A binder for this site on the ArsR family transcriptional regulator from Maricaulis had to meet a mixed surface, where nonpolar side chains lay among acidic, basic and amide groups on helices and their adjoining loops. The problem was to cover the nonpolar parts without leaving buried polar groups unpaired.

Target sequence: MKARNALAGFAALAHPVRLALFRTLCDQAPEPASAGELAQGFDIPPSTMTGHLQALERAGLIRAERRSRFMLYSLNPAGTRELVSFLVDECCHNRPDLIGTDDEALEKAS

Starting nanobody: QVQLVESGGGMVQPGGSLRLSCAASGFKFKFFPMSWVRRAPGKGPEWVSTIRGAGGRTSYADSVKGRFTISRDNAKNTLYLQMNSLKPEDTALYYCTATSPRYYYLELTDLEYWGQGTQVTVSS

In silico complex, binder last:
Amino acid sequence: MKARNALAGFAALAHPVRLALFRTLCDQAPEPASAGELAQGFDIPPSTMTGHLQALERAGLIRAERRSRFMLYSLNPAGTRELVSFLVDECCHNRPDLIGTDDEALEKAS
Amino acid sequence: QVQLVESGGGMVQPGGSLRLSCAASGFKFKFFPMSWVRRAPGKGPEWVSTIRGAGGRTSYADSVKGRFTISRDNAKNTLYLQMNSLKPEDTALYYCTATSPRYYYLELTDLEYWGQGTQVTVSS
């Protein structure tokens, strides 16, 4: 993952709602959800939820799939792994002492 | 309207077991992180356990690890707490709690909805 793509990923997650939304989709992966379901569950307007989903999708962290007349969103594991790998492999040179005391947890994240 | 109704409390001898249930309504249950919080006599609230949404990731207070198991049935909108190897110090009023996934951090002050609680008493 190039630094510009990683920056887009971090920028997409640098918002309270988008971080919580990302966590919600991680928790239910691989099961998708519609913008309507997520808006209702988060108690925010549908247009606001759609904007958040599109920001995460543009950053490659989630994917959209059309099923019949609905757009469904789910975690994009490949894009998520690329962002994590950027931190571990390119920024930190795989130095466990820089990001924690648990080498096993760091290796599992990569 | 959000409702959380606990059940399954009671009196049990040390070493015994109980299973608490919490029936939830009025929100999209599968998206909501759910927690158990307890209040012992004369003490403030103590977080016991949390289970996140459909993925079911769980966490526990050190005092209950290995003895308690939190679970959820998203099809039935029900949260559970299996309590084994109960001790007198587990005596408390146990609350089912929920908060919208919208909130990024889950501190006791972030818990929006609380049930009425169910009493658990562990004594010989």
């Amino acid at each position: 993952m190039k630094a510009r793509n990683a920056l887009a990923g971090f920028a997409a997650l640098a918002h309270p709602v988008r971080l919580a939304l990302f966590r919600t989709l991680c928790d239910q992966a691989p099961e998708p959800a519609s913008a309507g379901e997520l808006a209702q569950g988060f108690d925010i307007p549908p247009s606001t939820m759609t904007g958040h989903l599109q920001a995460l999708e543009r950053a490659g962290l989630i994917r959209a799939e059309r099923r019949s007349r609905f757009m469904l969103y789910s975690l994009n594991p490949a894009g998520t792994r690329e962002l994590v790998s950027f931190l571990v492999d390119e920024c930190c040179h795989n130095r466990p002492d820089l990001i924690g005391t648990d080498d096993e947890a760091l290796e599992k994240a990569s | 309207q959000v409702q959380l109704v606990e059940s399954g409390g009671g009196m049990v001898q040390p070493g015994g077991s109980l299973r608490l249930s919490c029936a939830a309504s009025g929100f999209k249950f599968k998206f909501f992180p759910m927690s158990w919080v307890r209040r012992a006599p004369g003490k403030g609230p103590e977080w016991v356990s949390t289970i996140r949404g459909a993925g079911g990731r769980t966490s526990y207070a050190d005092s209950v690890k290995g003895r308690f198991t939190i679970s959820r049935d998203n099809a039935k909108n029900t949260l559970y707490l299996q309590m084994n190897s109960l001790k007198p110090e587990d005596t408390a009023l146990y609350y089912c709690t929920a908060t919208s996934p919208r909130y990024y951090y889950l501190e006791l002050t972030d818990l929006e909805y609380w049930g009425q609680g169910t009493q658990v008493t562990v004594s010989s």

Residues were numbered sequentially along each chain, not by an antibody scheme. All structures and effects of replacements were inferred from computational predictions, not measured. Each mutant was made from, and compared with, the best design so far.

## Position 101

Proline 101, which lay in the binder's CDR3 loop against target Phe42, was changed to tryptophan. The mutant ranked worse. It could not be placed reliably on the target, so any role for the added bulk or the lost backbone restraint remained conjecture.

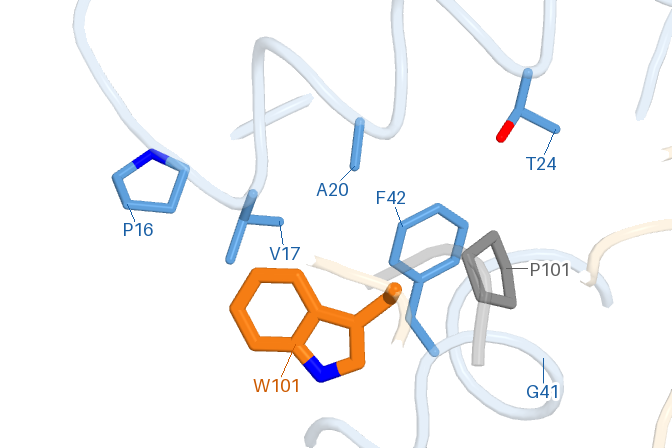
Proline 101 (gray) to tryptophan (orange), with target residues including Gly41 and Phe42 in blue. Each close-up shows one of several predicted models, with close polar atoms joined by dashes; the text goes by what most predictions agree on, which may be fewer bonds.

## Position 55

In CDR2, glycine 55 shared a backbone hydrogen bond with target Asp27 and was changed to tyrosine. The modelled interaction got stronger, and the replacement was kept. Tyr55 took over from binder Ala54 in contacting target Gln28. Replacing flexible glycine may also have steadied the loop.

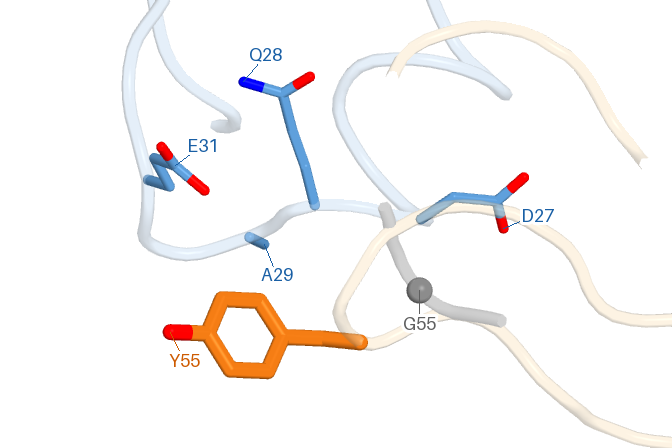
Glycine 55 to tyrosine, with target Asp27, Gln28, Ala29 and Glu31.

## Position 104

Tyrosine 104 in CDR3, which touched target Leu19 and made a backbone hydrogen bond to target Arg23, was changed to arginine. Predicted binding was far weaker. No dependable arrangement emerged; a positive charge near Arg23 may have been repelled.

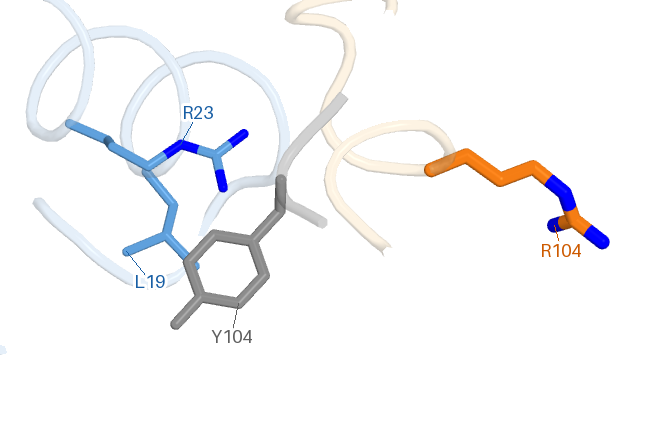
Tyrosine 104 to arginine, overlaid on the earlier pose, with target Leu19 and Arg23.

## Position 100

Serine 100 in CDR3, which only grazed target Gly41, was changed to threonine. This was predicted to impair binding. Contact with Gly41 stayed marginal and did not explain the loss.

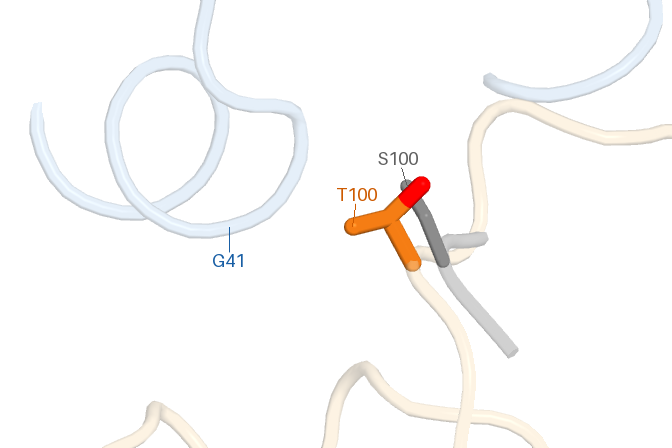
Serine 100 to threonine, with target Gly41.

## Position 54

Alanine 54 in CDR2, at the fringe of target Asp27 and Glu31, was changed to glycine. The mutant ranked better and was carried forward. Gly54 made little contact itself, but neighbouring Tyr55 gained a hydrogen bond to target Glu31, suggesting that the loop had room to settle differently.

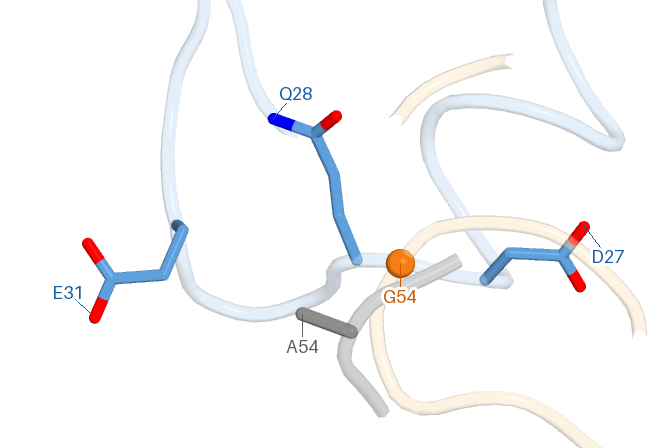
Alanine 54 to glycine, with target Asp27, Gln28 and Glu31.

## Positions 52 and 102

This mutant combined arginine 52 to histidine with arginine 102 to phenylalanine. Arg52 in CDR2 had formed a salt bridge with target Asp27 while lying against the like-charged target Arg23; Arg102 in CDR3 had touched target Phe42. The pair was predicted to be severely damaging. The complex became uncertain, and although losing the salt bridge was a plausible cause, neither replacement could be blamed alone.

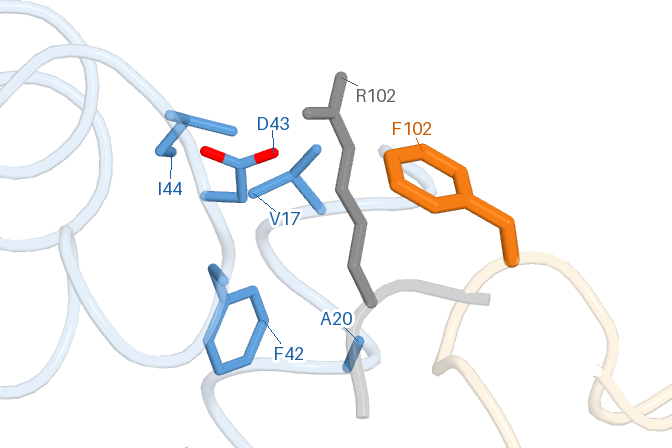
Arginine 102 to phenylalanine, overlaid on the earlier pose, with target Phe42, Asp43 and Ile44.

## Position 28

In CDR1, lysine 28 rested against target Gln40 and Gly41 and was changed to valine. Predicted binding was stronger, making this the best design so far. Val28 touched the same residues, perhaps at a lower cost in lost flexibility than the long, charged lysine.

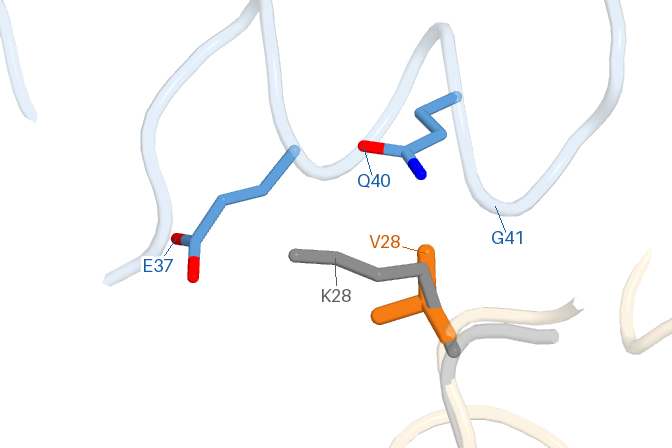
Lysine 28 to valine, with target Glu37, Gln40 and Gly41.

## Positions 31 and 55

Phenylalanine 31 to histidine was paired with tyrosine 55 to lysine. Phe31 in CDR1 had nestled among target Thr24, Ala33, Glu37 and Leu38, while Tyr55 had covered target Gln28, Ala29 and Glu31 and bonded to the Asp27 backbone. The mutant ranked far worse. His31 gained hydrogen bonds to target Gln28 and the Glu37 backbone but left Ala33, Lys55 kept only the backbone bond, and binder Lys30 lost its salt bridge to Glu37. The new polar contacts apparently did not repay these losses.

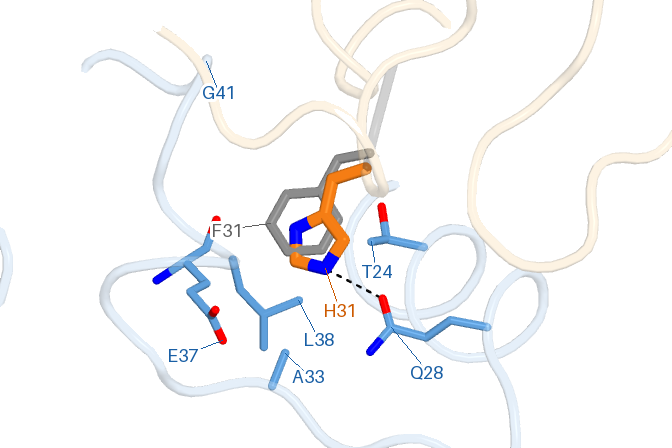
Phenylalanine 31 to histidine, with target Thr24, Gln28, Ala33, Glu37 and Leu38.

## Isoleucine at position 101

Proline 101, still against target Phe42, was changed to isoleucine. The modelled interaction got much weaker. Ile101 reached both Gly41 and Phe42 of the target, and binder Arg57 gained a salt bridge to target Asp27, while binder Phe31 replaced Phe32 against Gly41. These contacts did not explain the penalty, which may have reflected proline's role in shaping CDR3.

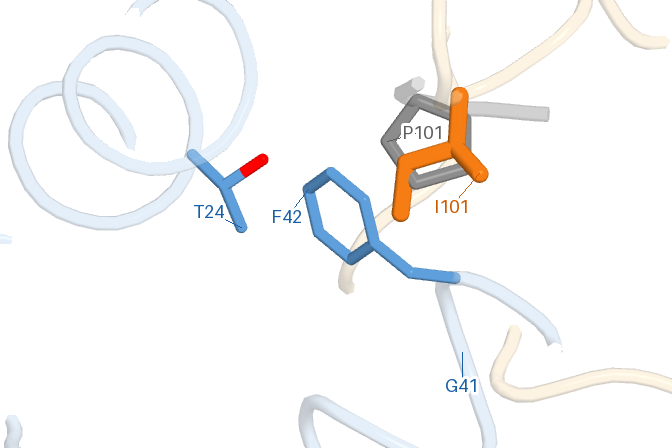
Proline 101 to isoleucine, with target Thr24, Gly41 and Phe42.

## Phenylalanine at position 30

Lysine 30 in CDR1, the salt-bridge partner of target Glu37, was changed to phenylalanine. This was predicted to impair binding greatly. The binder had no reliable placement, possibly because an uncharged ring could not replace the ion pair.

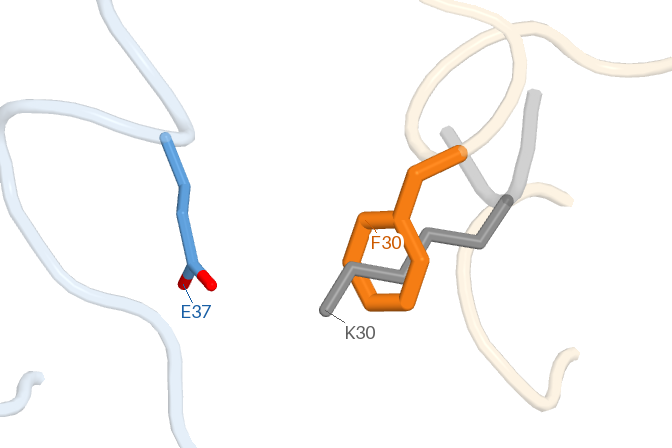
Lysine 30 to phenylalanine, with target Glu37.

## Leucine at position 30

Lysine 30, paired with target Glu37, was next changed to leucine. Predicted binding was again far weaker, and the placement again uncertain. The same result with aliphatic and aromatic side chains pointed to the missing charge more than to shape.

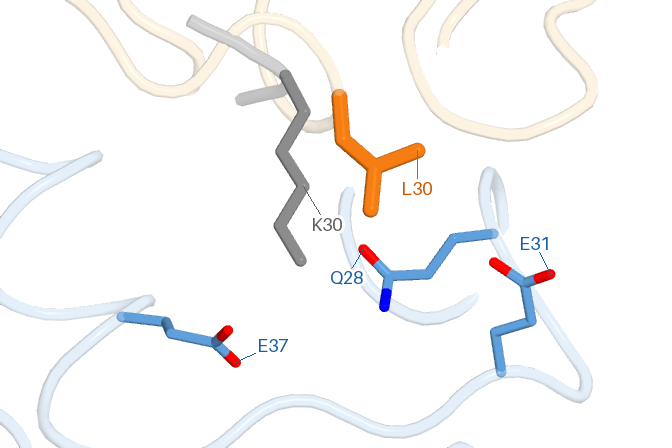
Lysine 30 to leucine, with target Gln28, Glu31 and Glu37.

## Lysine at 52 and leucine at 101

Arginine 52 to lysine and proline 101 to leucine altered the partners of target Asp27 and Phe42, respectively. Together they ranked far worse. Lys52 kept its charge but scarcely reached Asp27. Leu101 contacted target Gly41 and Phe42, while binder Arg102 lost its contact with Phe42. The broken salt bridge, a reshaped CDR3 or both could have been responsible.

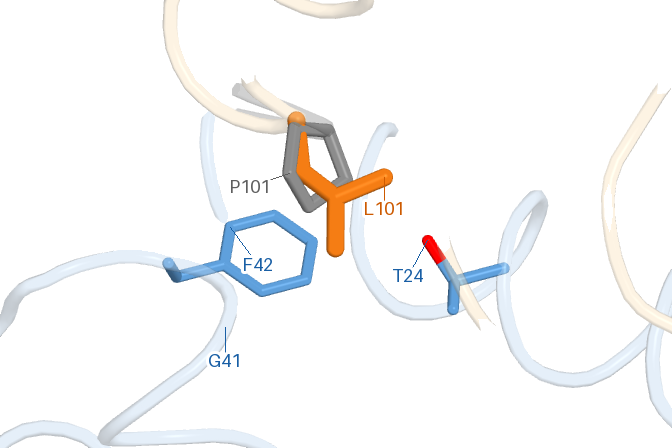
Proline 101 to leucine, with target Thr24, Gly41 and Phe42.

## Position 32

Phenylalanine 32 in CDR1, which lay over target Gly41, was changed to glycine. The replacement was predicted to be highly damaging. Gly32 made no consistent contact with the target. Glycine leaves its backbone exposed, so the ring had probably served as a flat cover for Gly41, and it may also have supported CDR1.

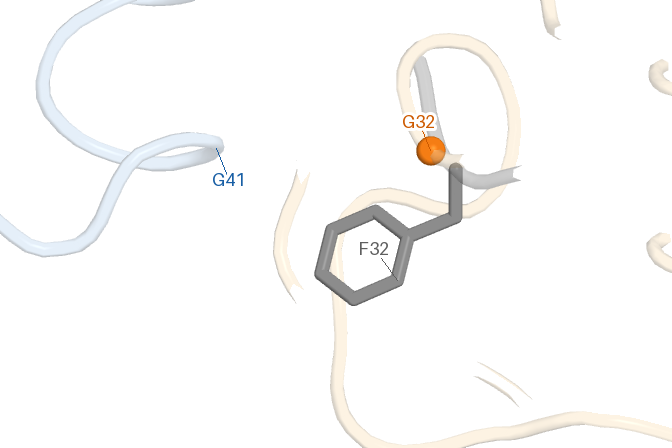
Phenylalanine 32 to glycine, with target Gly41.

## Tryptophan at 52 and tyrosine at 101

Arginine 52 to tryptophan and proline 101 to tyrosine put aromatic rings where the binder had met target Arg23, Asp27 and Phe42. The modelled interaction got far weaker. No trustworthy structure was available to separate the effects, although the result agreed with the other mutants at these positions.

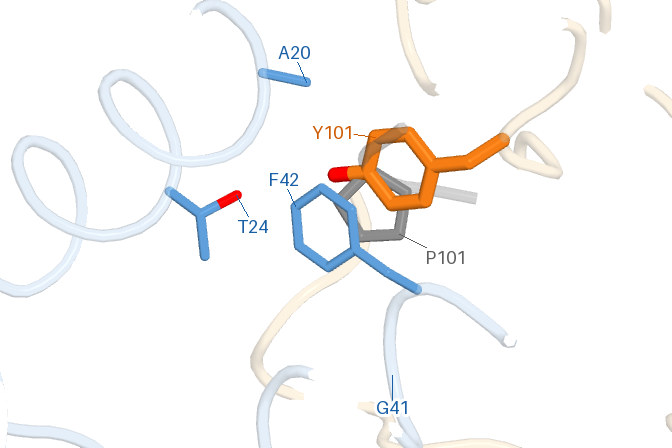
Proline 101 to tyrosine, overlaid on the earlier pose, with target Ala20, Thr24, Gly41 and Phe42.

## Tyrosine at position 28

Valine 28, in contact with target Gln40 and Gly41, was changed to tyrosine. The mutant ranked worse. Tyr28 still touched Gln40 and added a hydrogen bond to target Glu37, but both it and binder Phe32 lost Gly41. A compact side chain seemed to fit this spot better.

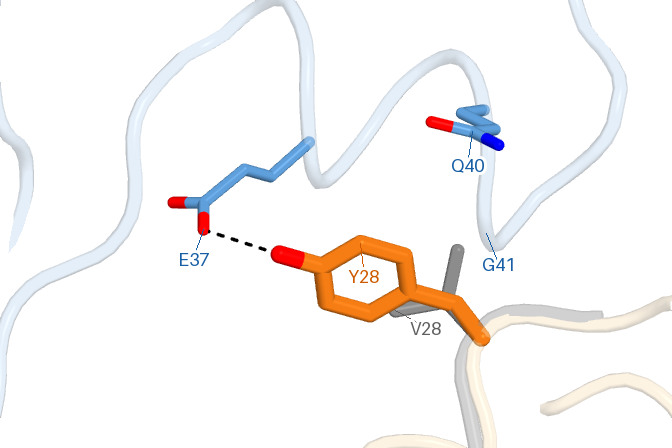
Valine 28 to tyrosine, with target Glu37, Gln40 and Gly41.

## Positions 107 and 112

Glutamate 107 to aspartate and glutamate 112 to alanine changed CDR3 residues that had no stable contact with the target. The pair was predicted to be advantageous, and both were kept. Neither new residue engaged the target steadily, but binder Lys30 gained a backbone hydrogen bond to target Gln28. The benefit was probably indirect, through loop shape or reduced negative charge, and could not be assigned to either replacement.

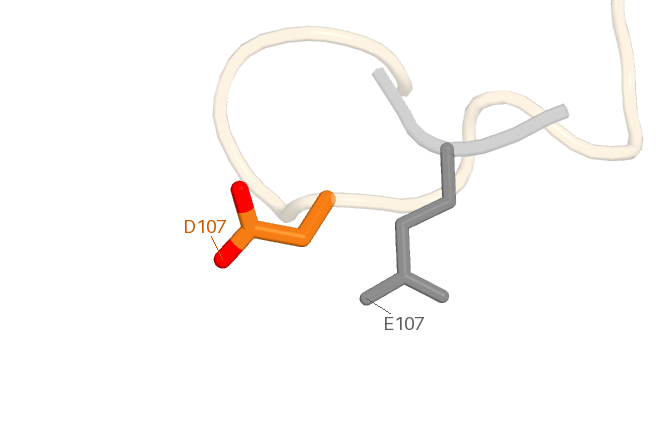
Glutamate 107 to aspartate, with the old binder overlaid on the new pose and no target residue near enough to draw.

## Position 102

Arginine 102 was changed to phenylalanine, this time alone. It had lain against target Phe42 and Ile44 and hydrogen-bonded to the backbone of target Phe42 and Asp43. Predicted binding was weaker. Phe102 contacted target Pro16, Val17 and Phe42, but the hydrogen bonds disappeared, as did one from binder Ser100 to the target Gly41 backbone. Nonpolar contact apparently could not substitute for them.

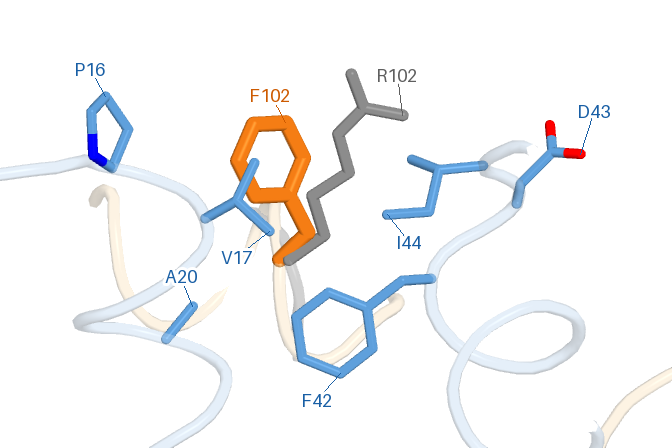
Arginine 102 to phenylalanine, with target Pro16, Val17, Phe42, Asp43 and Ile44.

## Lysine at position 55

Tyrosine 55, which covered target Gln28, Ala29 and Glu31, was changed to lysine alone. Predicted binding was essentially unchanged, and tyrosine was retained. Lys55 lost those contacts but kept the backbone hydrogen bond with target Asp27, so the ring seemed dispensable. This suggested that binder His31 had caused most of the earlier paired loss, although the backgrounds differed.

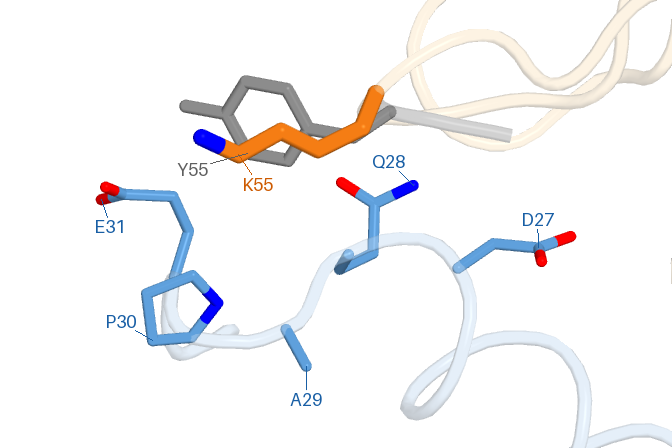
Tyrosine 55 to lysine, with target Asp27 through Glu31.

## What the predictions favored

The best design overall ranked far better than the start and had a confidently predicted interface. It carried lysine 28 to valine, alanine 54 to glycine, glycine 55 to tyrosine, glutamate 107 to aspartate and glutamate 112 to alanine.

Final sequence: QVQLVESGGGMVQPGGSLRLSCAASGFVFKFFPMSWVRRAPGKGPEWVSTIRGGYGRTSYADSVKGRFTISRDNAKNTLYLQMNSLKPEDTALYYCTATSPRYYYLDLTDLAYWGQGTQVTVSS

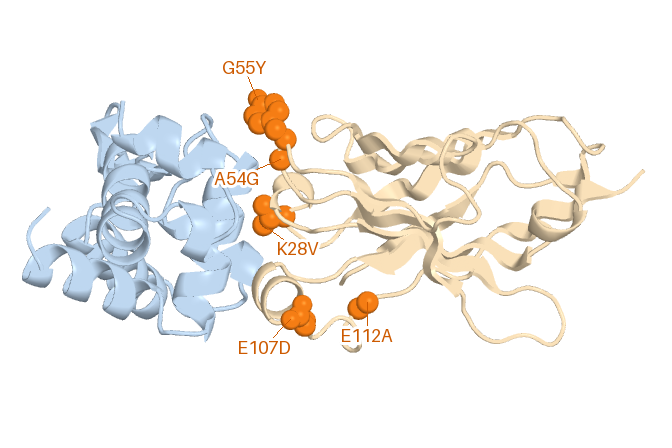
The final complex, with the target in pale blue, the binder in pale orange and side chains that differ from the start as orange spheres.

The predictions favored positive side chains opposite the target's acids, with binder Lys30 at Glu37 and probably binder Arg52 at Asp27, although Arg52 was never replaced alone. They also favored aromatic cover from binder Phe32 over target Gly41 and, less directly shown, from Phe31 around target Thr24 and Leu38. In CDR3, they preferred serine at 100, proline at 101 against target Phe42, an arginine at 102 bonding to the target backbone, and tyrosine over arginine at 104. Binder Tyr105, against target Ala20 and Arg23, and Leu106, against target Pro16, completed the interface but were not varied.

Around this core, the preferred binder had compact valine at 28, glycine at 54 and either tyrosine or lysine at 55. The predictions argued against making position 30 nonpolar, stripping the ring from 32, enlarging 100 or 101, or trading hydrogen bonds for a ring at 102, even where a replacement brought new contacts.